The target in this work was a SnoaL-like domain-containing protein from Betaproteobacteria, or possibly just one domain of it. Its binding site combined a helical stretch, the face of several strands and the neighbouring loops, with aromatic and charged side chains close together.

The target sequence was: MTISQAGADNWLRNYGKAWEEAAPQRAGELFTEDCRYYETPFSEPEIGRDGVAKYWQAVPDSQSDVVFQHMVLAVQGQTVIAHWSASFTRLPSGNHVRLDGVFVLEFTDAGLCSSLREWWHREETPPK

The starting design, a minibinder of 63 residues, was: SREEEAREYIDYLIRENPEASDQELRRAFFAWLYERFIPNAPIGGKLDREAYMKIFKEAIARR

All the structures and binding effects described here were predicted by computer, and none should be taken as an experimental result.

At the outset, the binder's second helix lay along the target's Ala58 to Ser62 and Arg90 to Ser93. A binder loop followed, placing Ile43 among the target's Trp19, Tyr55, Trp56 and Val59. Beyond it, the binder's Lys46 and Arg49 formed salt bridges with the target's Glu46 and Asp61, respectively. Each trial made a change to the binder in the best design so far and was judged against that design.

Trial 1 changed Ala41 to Gly, and the modelled interface was essentially unchanged. This loop alanine only grazed the target's Glu39 and Arg122, and glycine was similarly remote. Its binder neighbours gained contacts, Pro42 with the target's Trp19 and Trp84 and Gly44 with Tyr55, but these brought no net benefit, so alanine stayed.

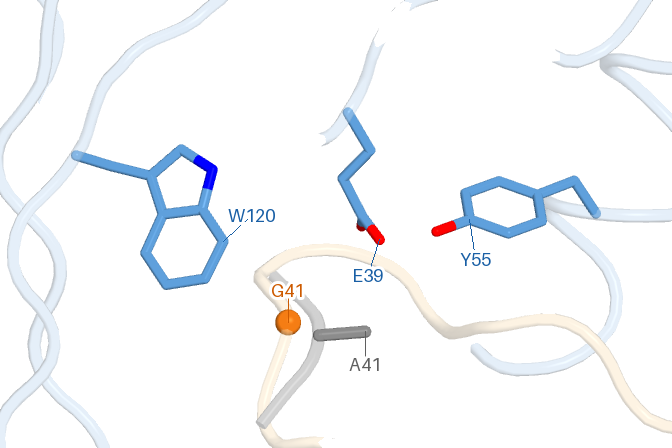
Ala41 to Gly, with the old side chain in gray, the new residue in orange and the target's Glu39, Tyr55 and Trp120 in blue. Here and below, any dashes link polar atoms that lie close in one sampled model; only those that persist from model to model count as bonds in the text.

In trial 2, Glu35 to Ile was predicted to destabilize the complex severely. From the second helix, glutamate had rested against the target's Arg90, Pro92 and Ser93 and hydrogen-bonded to that serine. Isoleucine could not be placed reliably, perhaps because a branched hydrocarbon suits this polar spot poorly.

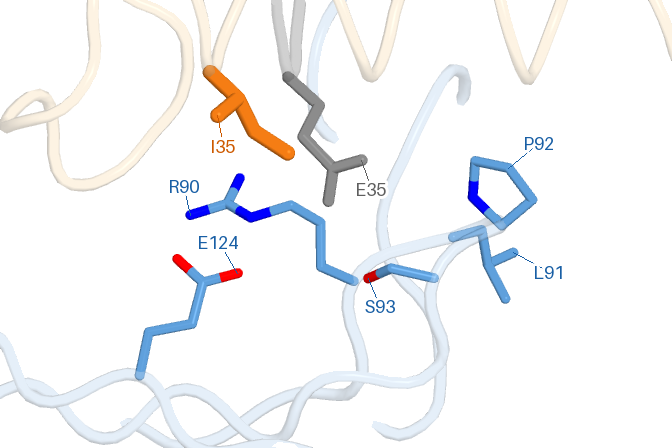
Glu35 to Ile, beside the target's Arg90, Pro92, Ser93 and Glu124.

Trial 3 took Tyr34 to Phe, and the modelled interface deteriorated. Tyrosine, also in the second helix, had leaned on the target's Ala58 and Ser62 while its backbone bonded to Arg90. Phenylalanine lacks only the hydroxyl, yet its binding arrangement was uncertain, which those contacts did not explain.

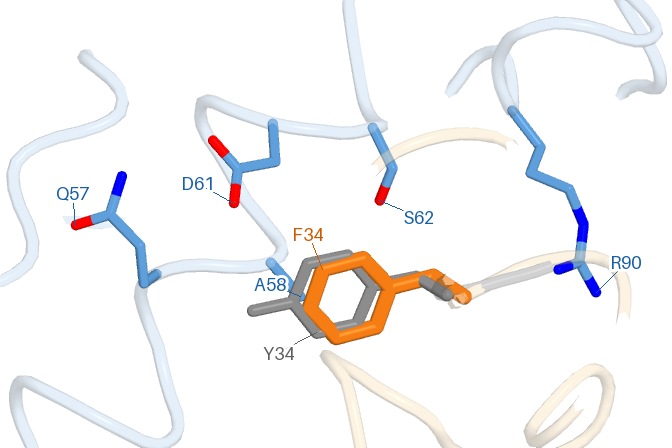
Tyr34 to Phe, near the target's Ala58, Asp61, Ser62 and Arg90.

With Ala41 to Gln in trial 4, the modelled interface improved. Where alanine had hardly reached the target, glutamine hydrogen-bonded to Ser62 and Arg90, and its backbone to Arg122. The binder's Gly45 also gained a main-chain bond with the target's Tyr55, while Pro42 lost its bond to the target's Gln63. A neutral polar group seemed to suit this spot, and the change was carried forward.

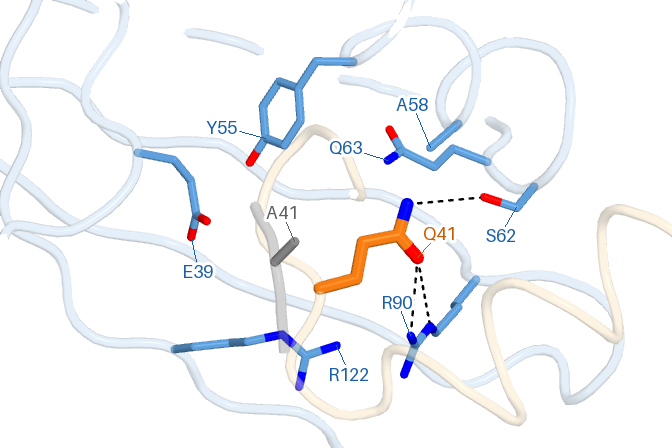
Ala41 to Gln, among the target's Ser62, Arg90 and Arg122.

Trial 5, Ile43 to Ser, made the modelled interface deteriorate sharply. Isoleucine had nestled among the target's Trp19, Tyr55, Trp56 and Val59, with its backbone by now bonded to Gln63. Serine gave no dependable model of the complex, probably because a small polar side chain is a poor filling for a hydrophobic pocket.

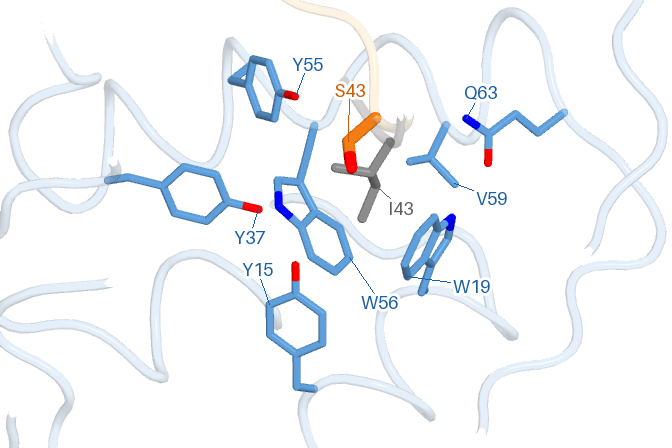
Ile43 to Ser, with the target's Trp19, Tyr55, Trp56 and Val59.

Changing Tyr34 to Ser in trial 6 was predicted to destabilize the complex greatly. In the best design so far, the ring covered the target's Asp61 as well as Ala58 and Ser62. Serine left the binder's placement in doubt, and its hydroxyl was apparently no substitute for the whole tyrosine side chain.

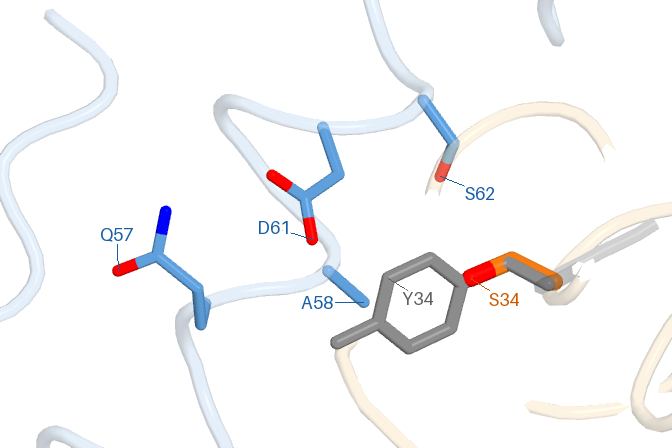
Tyr34 to Ser, next to the target's Ala58, Asp61 and Ser62.

Trial 7 changed Pro39 to Leu, with a large deterioration of the modelled interface. This loop proline had bonded through its backbone to the target's Arg90, and no trustworthy arrangement emerged with leucine. Since leucine has the same carbonyl, the proline's value may have lain in holding the loop in shape.

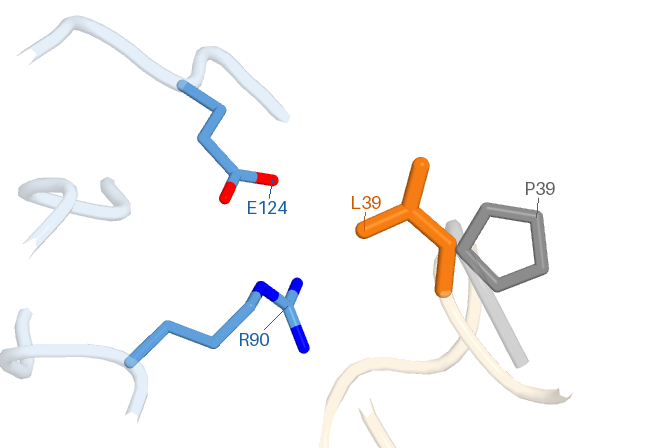
Pro39 to Leu, near the target's Arg90 and Glu124.

In trial 8, Ile43 to Pro was predicted to destabilize the complex. Proline kept contact with the target's Trp19 and Trp56 and the backbone bond to Gln63, but no longer met Tyr55 or Val59. The binder's Gln41 also lost its bond to the target's Arg90. Although nonpolar, the ring may have fitted the pocket less well or constrained the loop awkwardly.

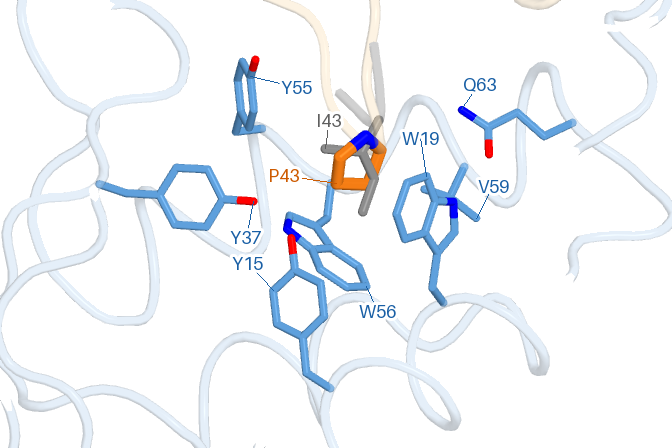
Ile43 to Pro, with the target's Trp19, Tyr55, Trp56, Val59 and Gln63.

Arg27 to Lys, in trial 9, left the modelled interface about as it was. Both side chains reached from the second helix to hydrogen-bond with the backbone of the target's Pro60. Either long, positively charged donor seemed able to serve, and arginine was retained.

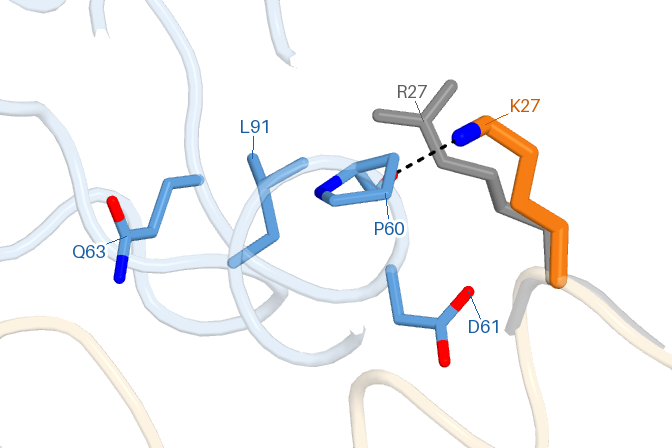
Arg27 to Lys, beside the target's Pro60 and Asp61.

Trial 10 returned to Tyr34 to Phe, now with Gln41 in the binder, and the modelled interface deteriorated badly. Tyrosine's contacts with the target's Ala58, Asp61, Ser62 and Arg90 gave way to another unreliable model. The repeat suggested that the hydroxyl mattered, although no hydrogen bond from it to the target was identified.

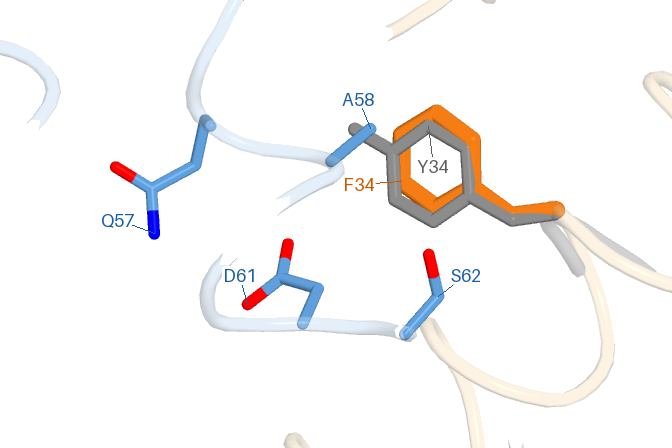
Tyr34 to Phe, with the target's Gln57, Ala58, Asp61 and Ser62.

For trial 11, Gln41 to Asp was predicted to be strongly destabilizing. Glutamine had bonded to the target's Ser62, Arg90 and Arg122, whereas aspartate gave no clear binding arrangement. Despite the nearby arginines, a negative charge may have been unwelcome so close to the target's Glu39.

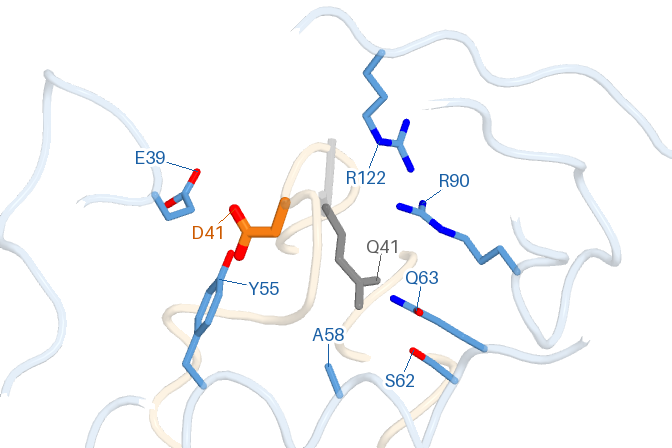
Gln41 to Asp, among the target's Glu39, Ser62, Arg90 and Arg122.

When trial 12 changed Glu35 to Gln, the modelled interface deteriorated. Glutamine preserved the contacts with the target's Arg90, Pro92 and Ser93, including bonds to the serine's side chain and backbone, and removed a like-charge pairing with Glu124. However, the binder's Gln41 lost its bonds to the target's Ser62, Arg90 and Arg122. The negative charge may have helped position Arg90, at a benefit outweighing any repulsion.

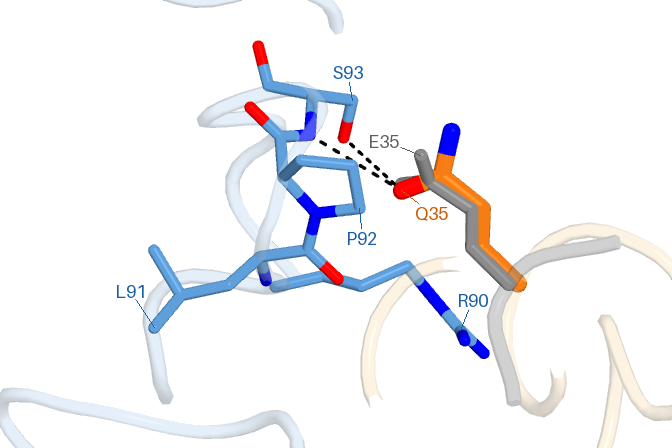
Glu35 to Gln, against the target's Arg90, Pro92 and Ser93.

Trial 13 changed Gly44 to Trp and was predicted to destabilize the complex markedly. Glycine had made only glancing contact with the target's Tyr55 and Ala58, and the tryptophan variant could not be positioned with confidence. There may have been no room for the large ring, or the loop may have needed glycine's backbone freedom.

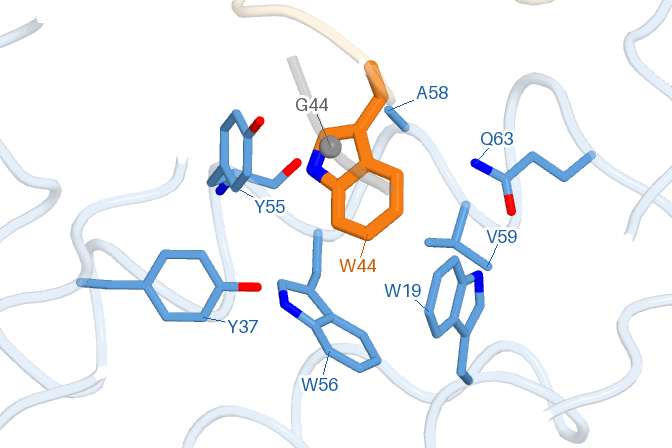
Gly44 to Trp, near the target's Tyr55, Trp56 and Ala58.

The modelled interface deteriorated steeply with Arg27 to Ile in trial 14. Arginine had donated a hydrogen bond to the backbone of the target's Pro60, which an isoleucine side chain cannot do, and the resulting model was unreliable. Together with the tolerance of lysine, this pointed to a need for a long, positively charged donor.

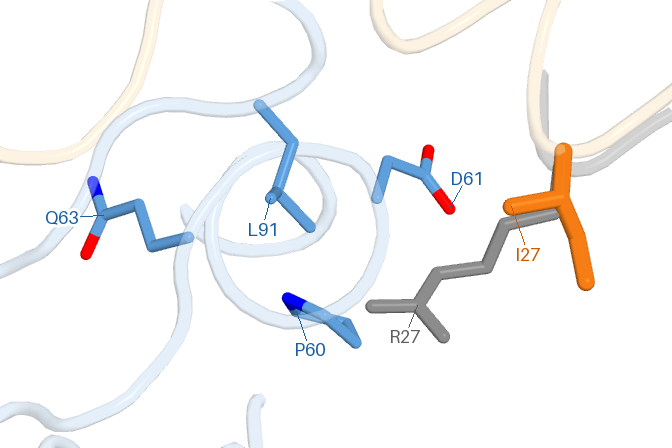
Arg27 to Ile, beside the target's Pro60 and Asp61.

In trial 15, Tyr34 to Val was predicted to destabilize the complex. Valine still touched the target's Ala58 and Ser62 but lost Asp61 and the backbone bond to Arg90. In the binder loop, Ile38 and Gln41 also let go of the target's Arg90, and Gln41 of Ser62, while Pro42 regained its bond to Gln63. Tyrosine thus seemed to support the surrounding hydrogen bonds, though why valine fared less badly than phenylalanine in this design was unclear.

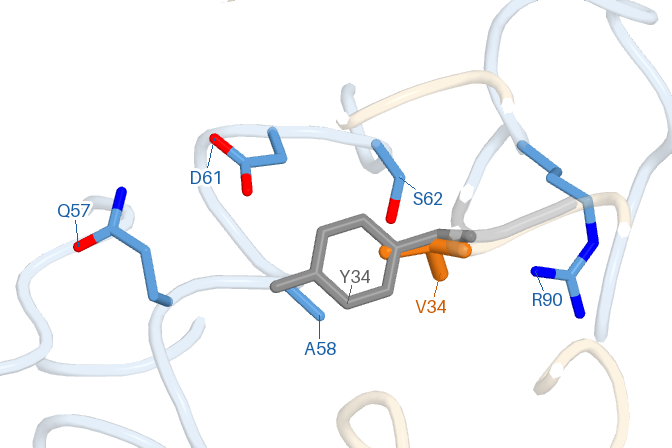
Tyr34 to Val, with the target's Ala58, Asp61, Ser62 and Arg90.

Trial 16 changed Pro42 to Gly, and the modelled interface improved. Proline had pressed against the target's Glu39, Leu99 and Trp120, whereas glycine merely brushed these residues, along with Gln63 and Phe88. The binder's Gln41 also lost its bond to the target's Arg90. The contacts did not account for the gain, though a more flexible loop might have settled with less strain. Glycine was kept.

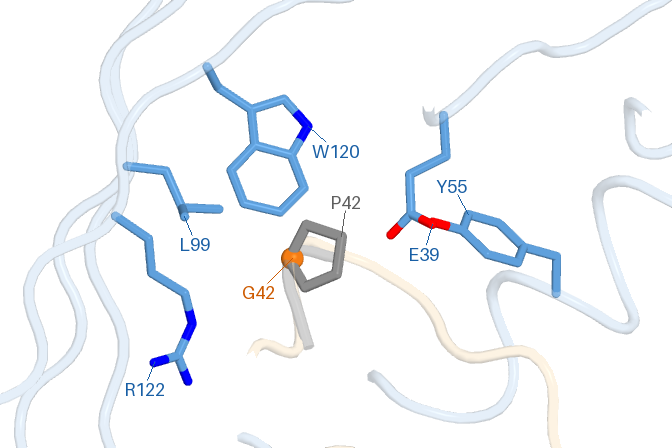
Pro42 to Gly, near the target's Glu39, Leu99 and Trp120.

In trial 17, Gln41 to Ser was predicted to stabilize the complex. Serine gave up the bond to the target's Ser62 but held the backbone bond to Arg122. New bonds ran from the backbones of the binder's Gly42 and Gly44 to the target's Glu39 and Tyr55, respectively. With glycine next door, a smaller polar residue may have let the loop seat better, and serine was carried forward.

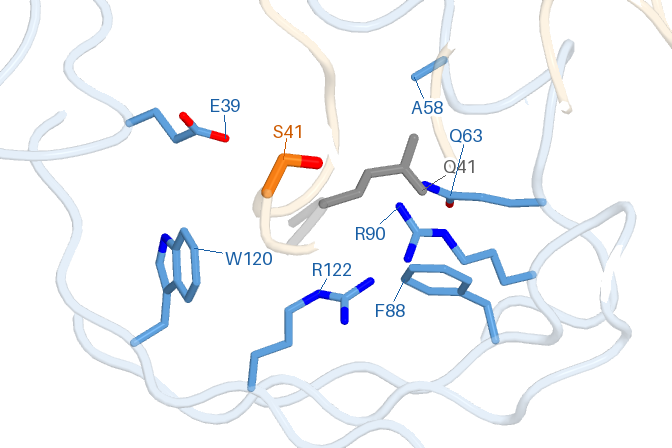
Gln41 to Ser, among the target's Glu39, Arg90, Trp120 and Arg122.

With Ile43 to Val in trial 18, the modelled interface improved. Valine kept the contacts with the target's Trp19, Tyr55 and Trp56 and the backbone bond to Gln63. It no longer reached Val59, but the binder's Asn40 now rested on the target's Trp120. Proline had lost Val59 too, so staying against Tyr55 with a branched, nonpolar side chain may have counted for more. Valine was adopted.

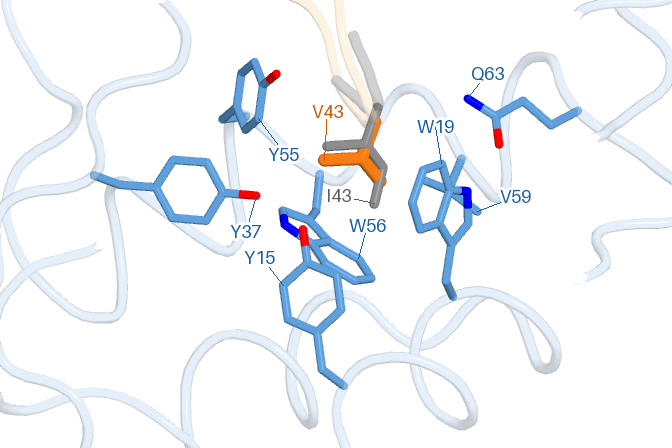
Ile43 to Val, with the target's Trp19, Tyr55, Trp56, Val59 and Gln63.

That design was the best overall. It differed from the start by Ala41 to Ser (by way of glutamine), Pro42 to Gly and Ile43 to Val. Its interface was modelled with confidence, and the complex was predicted to be far more stable than the starting one.

The final sequence was: SREEEAREYIDYLIRENPEASDQELRRAFFAWLYERFIPNSGVGGKLDREAYMKIFKEAIARR

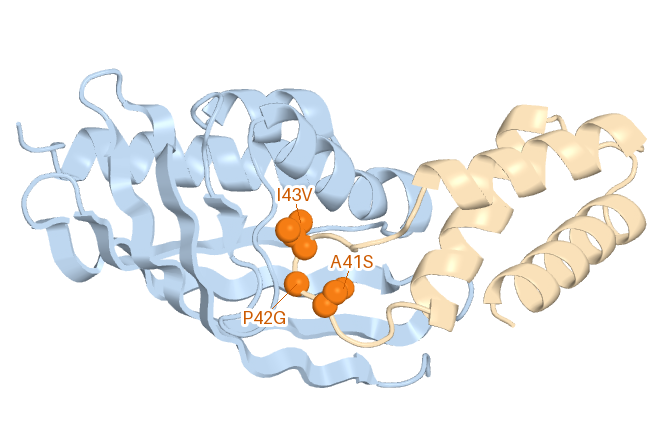
The whole final complex, with the target in pale blue, the binder in pale orange and the side chains that differ from the start as orange spheres.

So what did this target want from a binder? On the second helix, the predictions favored arginine or lysine at position 27 to reach the backbone of the target's Pro60, tyrosine at 34 over Ala58, Asp61 and Ser62, and glutamate at 35 against Arg90 and Ser93. The salt bridges from the binder's Lys46 and Arg49 persisted but were never tested.

In the binder loop, they favored proline at 39, a neutral polar residue at 41, glycine at 42 and 44, and a branched hydrophobic side chain at 43, best of all valine, among the target's Trp19, Tyr55 and Trp56. This compact loop bonded largely through its backbone, to the target's Glu39, Tyr55, Gln63, Arg90 and Arg122. The choices to avoid, according to the predictions, were isoleucine at 27 or 35, losing the charge at 35, phenylalanine or smaller residues at 34, leucine at 39, aspartate at 41, serine or proline at 43, and a bulky ring at 44.